The target is a DUF1540 domain-containing protein from Bacillota.

Target sequence: MTNCTCTVTECKHNDDHCCCKSEILVNADSKNDCSCGCTCCASFDQKTFDSFKNSTQTPDPALKIGCNAVQCIHNENHLCQAESVAINGTNAQSGNHTECATFQAR

Starting binder: SLEREIDKFFDLFSKFARRLKKLEKAKNPDKKKVKKLIREIKKTIYRAERMKKNNPDSEVLRFIIVIFKDLLEEVKALQ

Modelled complex:
């Protein structure tokens, strides 16, 4: 289990910088020469008026993260082994506007 | 190989998630597109479950099944 903080407040799963999902996917554009900017949260889902009002999930900072950024030092067999992960994004309209700030190339 | 199949599942998840987001943004989501996406996700879950049967200790296949089932429920909410 990985502690996750997320600045992407546009996501319906974000509550007070915590993710309400139990498992998320971080995707990478390239398996080679990857940096933080080539990663994104594929589980991002933009808030709508109804989803904002109807959230029934409580925040849980611990979650399981799958990741295909295989060049990351934290990636073990497509699963993130970092103790904590930061997902960043500003004015995100899609997952492509997010990134994993904890990514470190081997 | 199993690793290449895992990559394919992750790419499929991202593709389905983008299709869900487009449907959620529409004022009146096209019910035929919603139903088609549901069928495609169910098919993908079936394939992942078959692979897990042959790889019973695979944590990443368990993870894959969970994220697709979770995505399926989000798409079903648009029906």
């Amino acid at each position: 289990m990985t502690n996750c903080t997320c600045t992407v407040t546009e996501c319906k799963h974000n509550d007070d910088h915590c993710c309400c999902k139990s498992e998320i996917l971080v995707n990478a554009d390239s398996k080679n020469d990857c940096s933080c900017g080539c990663t994104c949260c594929a589980s991002f889902d933009q808030k709508t008026f109804d989803s904002f009002k109807n959230s029934t999930q409580t925040p849980d900072p611990a979650l399981k993260i799958g990741c295909n950024a295989v060049q990351c030092i934290h990636n073990e067999n497509h699963l993130c082994q970092a103790e904590s992960v930061a997902i960043n994004g500003t004015n995100a309209q899609s997952g492509n506007h997010t990134e994993c700030a904890t990514f470190q190339a081997r | 190989s199993l690793e290449r199949e895992i990559d394919k599942f992750f790419d499929l998840f991202s593709k389905f998630a983008r299709r869900l987001k487009k449907l959620e943004k529409a004022k009146n989501p096209d019910k035929k597109k919603v139903k088609k996406l549901i069928r495609e996700i169910k098919k993908t879950i079936y394939r992942a479950e078959r692979m897990k049967k042959n790889n019973p200790d695979s944590e990443v296949l368990r993870f894959i099944i969970v994220i697709f089932k979770d995505l399926l429920e989000e798409v079903k909410a648009l029906q």

Nothing here is measured: every structure and every effect on binding is a model's prediction.

Q: Would swapping the starting design for the E59F mutant improve predicted binding?

A: No, a setback. On binder helix 3, E59 forms a salt bridge with target K64 and rests against L79. Phenylalanine cannot pair with lysine, which may explain the loss. The mutant has no reliable pose, so its contacts are unknown.

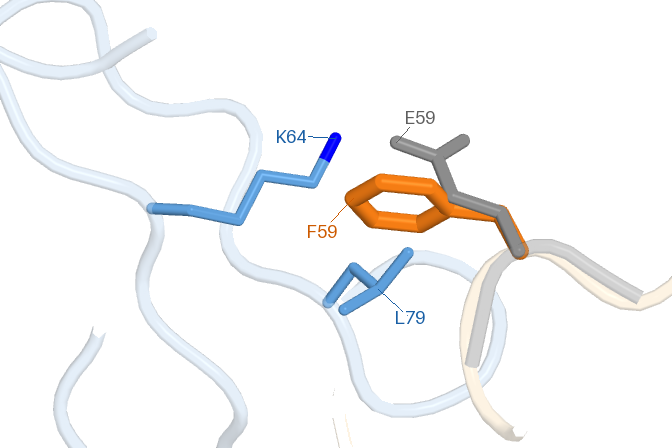
E59F by target K64 and L79, overlaid on the earlier pose, with the old side chain gray, the new orange and target residues blue. Dashes in these pictures mark polar contacts in a single prediction; some don't hold up in repeat predictions, and the text doesn't count them.

Q: Are F10W, A17F and E59Q together predicted to enhance affinity, reduce it or leave it alone?

A: Reduce it. F10, on binder helix 1, lies against target L25, G66, C67, N68 and H78, while A17 grazes A42. Larger rings may crowd these sites, and glutamine removes the charge facing target K64. With the pose uncertain, no single edit can be blamed.

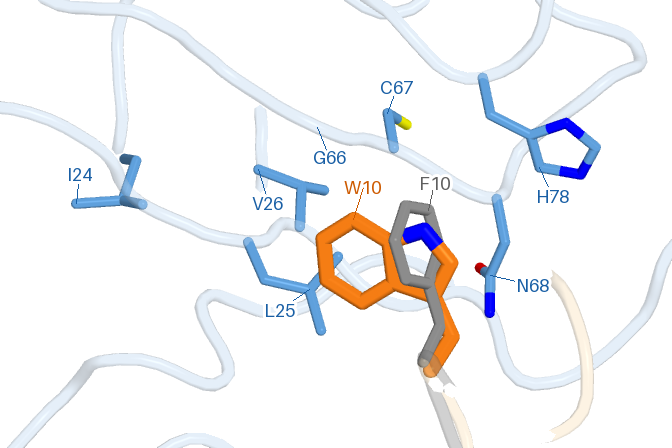
F10W overlaid on the earlier pose, near target L25, G66, C67, N68 and H78.

Q: What's the likely effect of F10K, E24Y and E59W?

A: Likely a large loss in binding. Lysine puts a charge where a ring was packed, and neither new aromatic can keep the glutamates' salt bridges to target K12 and K64. These are inferences, since the mutant cannot be placed reliably.

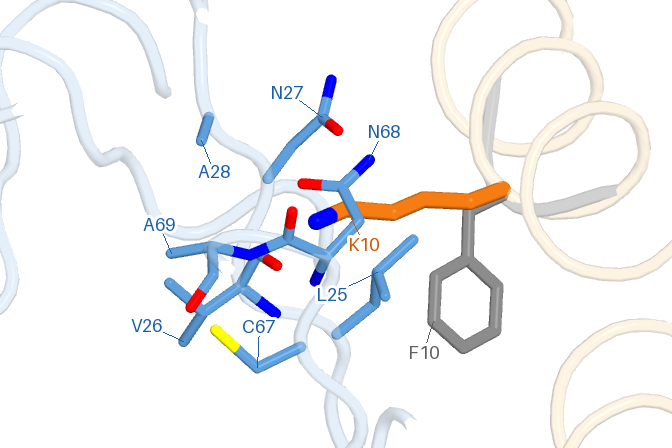
F10K overlaid on the earlier pose, near target L25, N27, C67 and N68.

Q: What consequence does I6L have for binding?

A: Predicted binding becomes weaker. I6, on helix 1, leans against target H78. Leucine is just as large but branches differently, so shape may matter here, though no dependable pose confirms it.

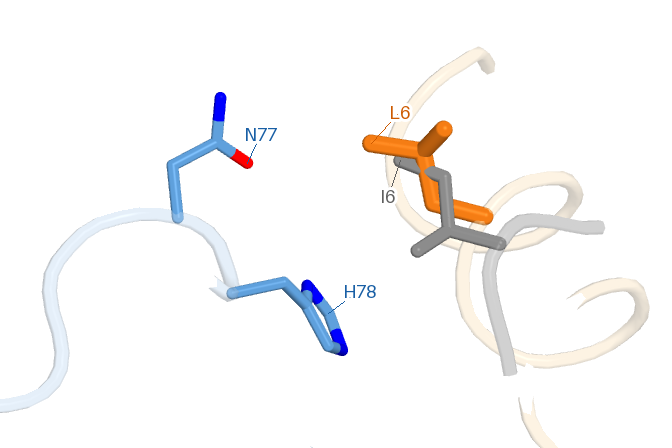
I6L beside target N77 and H78.

Q: Do F10W and F63R leave the binder better or worse off than the best design so far?

A: Far worse, by prediction. F63, on helix 3, covers target strand residues E23, I24 and K64 to G66, plus L79. Burying arginine there is probably costly, but F10 changes too, and the new pose is unresolved.

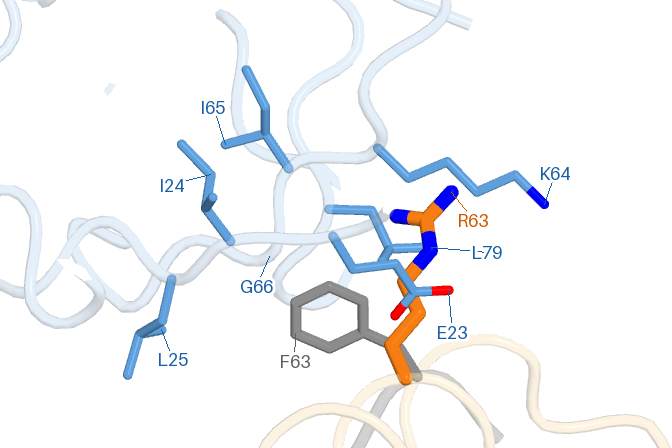
F63R among target E23, I24, L25, K64, I65, G66 and L79.

Q: Would switching to the I6Y, S14I mutant improve predicted binding?

A: No, a step back. Tyrosine adds bulk beside target H78, and isoleucine removes the helix 1 hydroxyl that hydrogen-bonds to target N27. Either could matter; the modelled placement is too uncertain to say.

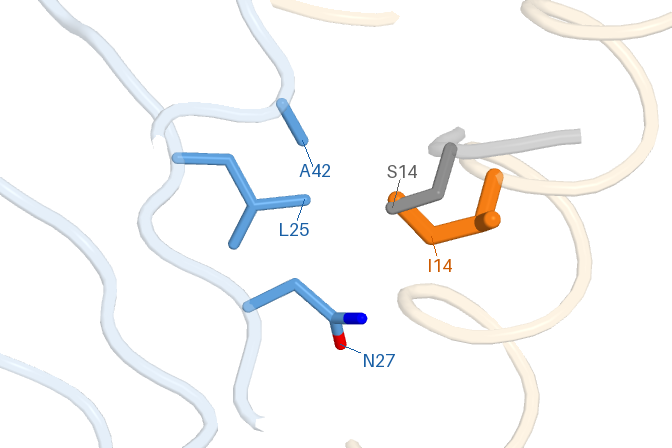
S14I near target L25, N27 and A42.

Q: How would you categorise E3Y, V60M and R62I: affinity-enhancing, reducing or neutral?

A: Affinity-reducing, in the model. Binder E3 and V60 only brush the target around H78, whereas R62 forms a salt bridge with target E23. Isoleucine cannot, but without a trustworthy pose the cause stays open.

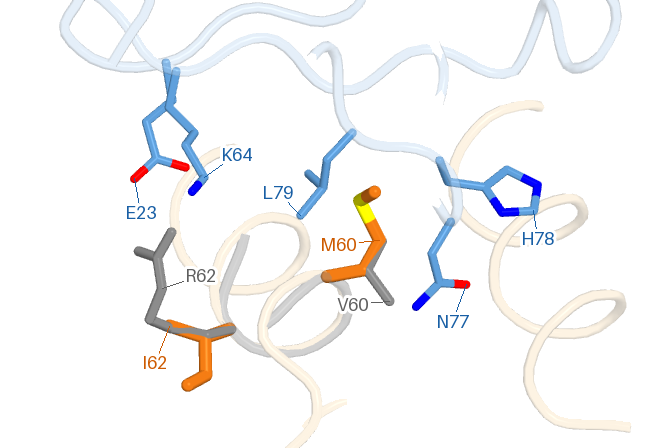
V60M and R62I overlaid on the earlier pose, by target E23, K64, N77, H78 and L79.

Q: What's the likely effect of D7N, F10H and K25D?

A: Likely a loss in binding. Binder D7 hydrogen-bonds to target H78, and binder K25 just reaches Q46. Histidine at 10 is smaller and more polar than phenylalanine and may cover its patch less well, although the new contacts cannot be established.

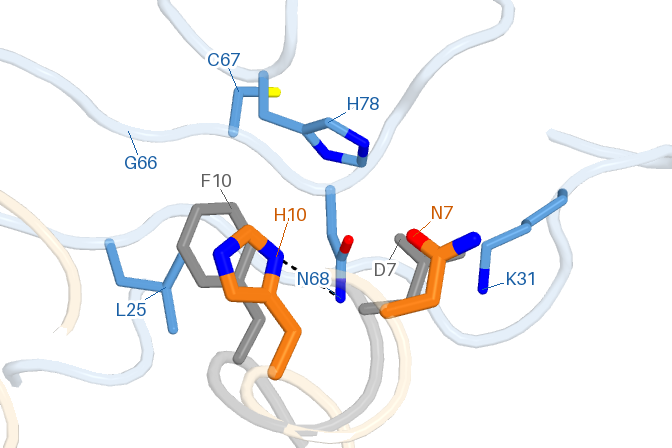
F10H and D7N near target L25, G66, C67, N68 and H78.

Q: What do I6L, R62K and I67P do to binding?

A: It is predicted to weaken, and the pose is uncertain. I6L has already cost something alone. Lysine keeps the charge at 62 with less reach, while proline may distort helix 3 where I67 skims target E23 and L25.

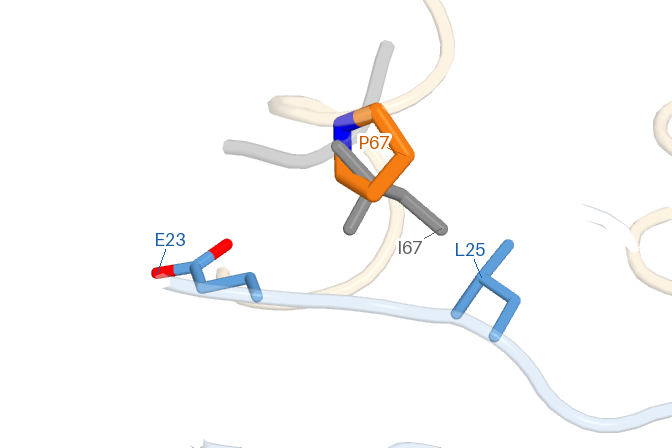
I67P beside target E23 and L25.

Q: Do F10L and K21Y make predicted binding better or worse?

A: Worse. Leucine stays hydrophobic but lacks F10's flat ring, and tyrosine replaces the binder lysine that hydrogen-bonds to the backbone of target F44. No reliable pose separates these possibilities. The starting design remains the best design so far.

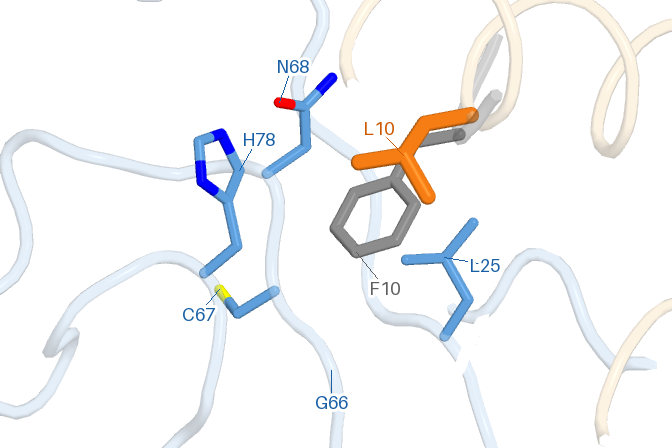
F10L against target L25, G66, C67, N68 and H78.

Q: Would adopting A17I, F63L and I67R improve predicted binding?

A: No, it's a lateral change, and is not kept. Binder L63 touches only target E23 and L25, and I17 makes no lasting contact. However, R67 lies against target L25 and hydrogen-bonds to the A42 backbone, and binder V60 meets H78. These gains may offset the lost ring and the packing lost by binder F13 and V66.

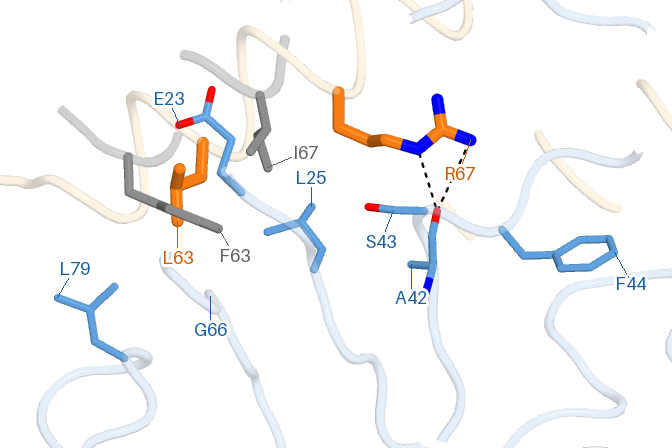
F63L and I67R near target E23, L25, A42, G66 and L79.

Q: Is D7T expected to be affinity-enhancing, reducing or neutral?

A: Strongly affinity-enhancing, so it is carried forward. Threonine keeps the hydrogen bond to target H78 and adds a backbone-mediated one with N68. Nearby, the backbone of binder F10 bonds to target N27, and binder D11 to N27 and N68, although R62 loses its bridge to E23. A small, neutral, polar side chain may let helix 1 settle closer to these asparagines.

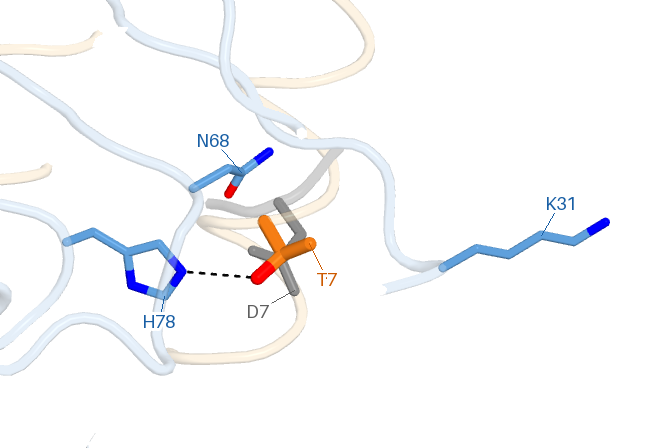
D7T by target K31, N68 and H78.

Q: What's the likely effect of adding R18N, K21N and K25R?

A: Likely a large gain in binding, and all are kept. In the best design so far, binder K21 simply rests against target D45; N21 hydrogen-bonds to the F44 backbone, a job suited to an amide. Binder R62 also regains target E23. Position 18 still makes no lasting contact and 25 still grazes target Q46 and Q93, but no mutant isolates N21's share.

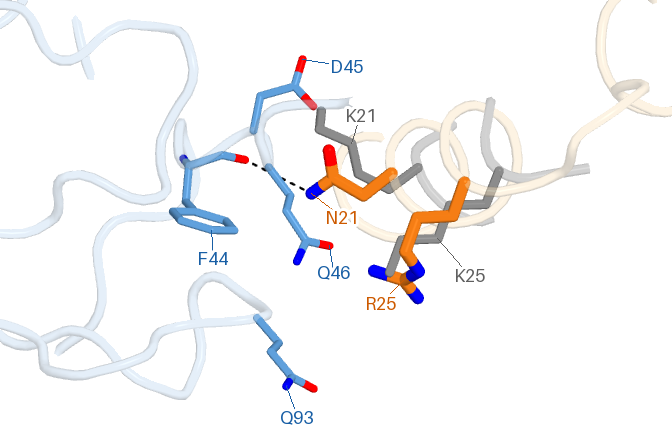
K21N and K25R near target F44, D45, Q46 and Q93.

Q: What consequence do N21D, F63V and E74K have?

A: Predicted binding becomes much weaker. D21 loses the bond to target F44, perhaps repelled by neighbouring D45. Valine keeps only target E23 from F63's broad footprint. K74 trades a salt bridge with target K21 for one with D45, while binder D11 and E24 lose their links to N68 and K12. The new charge pair does not rescue the combination.

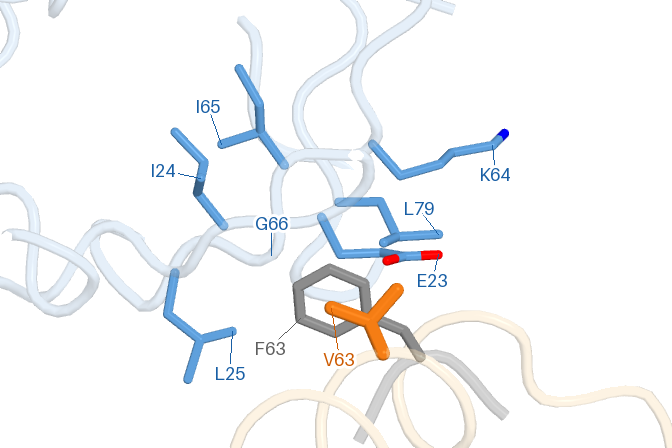
F63V among target E23, I24, L25, K64, I65, G66 and L79.

Q: Do S14T and K32R leave binding better or worse than in the best design so far?

A: Better, by prediction, and both are kept. Threonine retains the hydrogen bond to target N27 and adds contact with A42, plausibly through its methyl group. Position 32, on binder helix 2, has no lasting target contact either way, so T14 is the likelier contributor, though untested alone.

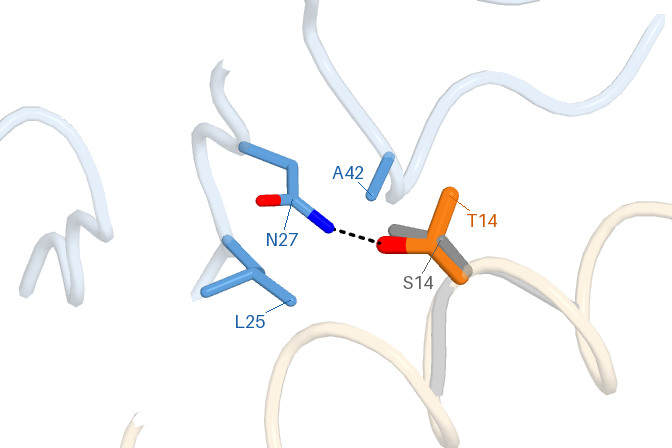
S14T beside target L25, N27 and A42.

Q: Would taking on F63W improve predicted binding?

A: No, a setback. Tryptophan keeps phenylalanine's contacts, adds target L25 and K64, and hydrogen-bonds to the K64 backbone. Yet binder R62 and I67 both lose target E23. The larger ring may gain its contacts at its neighbours' expense.

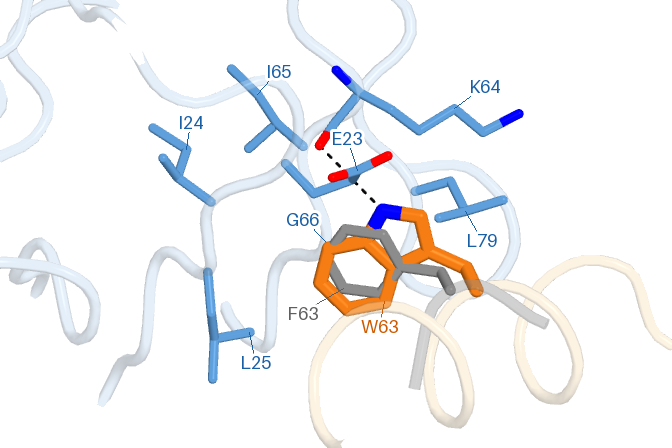
F63W among target E23, I24, L25, K64, I65, G66 and L79.

The best design overall carries D7T, S14T, R18N, K21N, K25R and K32R, and is predicted to bind far better than the start, with a confidently modelled interface.

Final binder: SLEREITKFFDLFTKFANRLNKLERAKNPDKRKVKKLIREIKKTIYRAERMKKNNPDSEVLRFIIVIFKDLLEEVKALQ

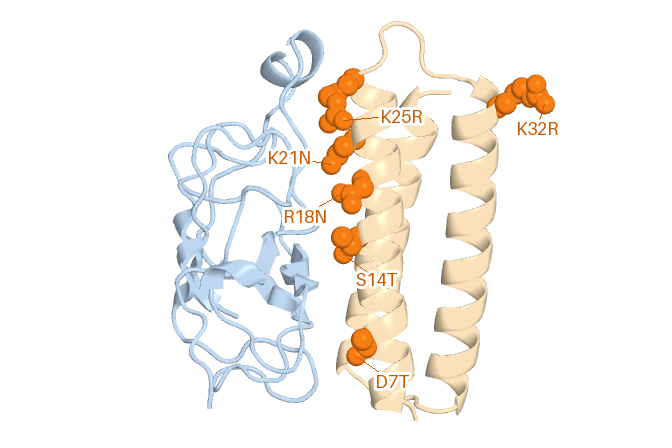
The final complex, with the target pale blue, the binder pale orange and side chains changed from the start as orange spheres.

So what does this target want? The predictions favor phenylalanines at binder positions 10 and 63, covering the target strands around L25 and G66, with isoleucine at 6 against H78. Every mutant changing F10 fares worse, though always alongside other edits, and no replacement for F63 brings a gain.

Along helix 1, they favor compact polar side chains: T7, D11 and T14 for target H78, N68 and N27, and N21 for the F44 backbone. Binder E24, E59, R62 and E74 pair with target K12, K64, E23 and K21, respectively, although only E59 is tested alone.

They argue against leucine at 6, an aromatic at 59 and tryptophan at 63. On the weaker evidence of combined edits, also avoid charges at 10 or 63, aspartate at 21 and proline in helix 3.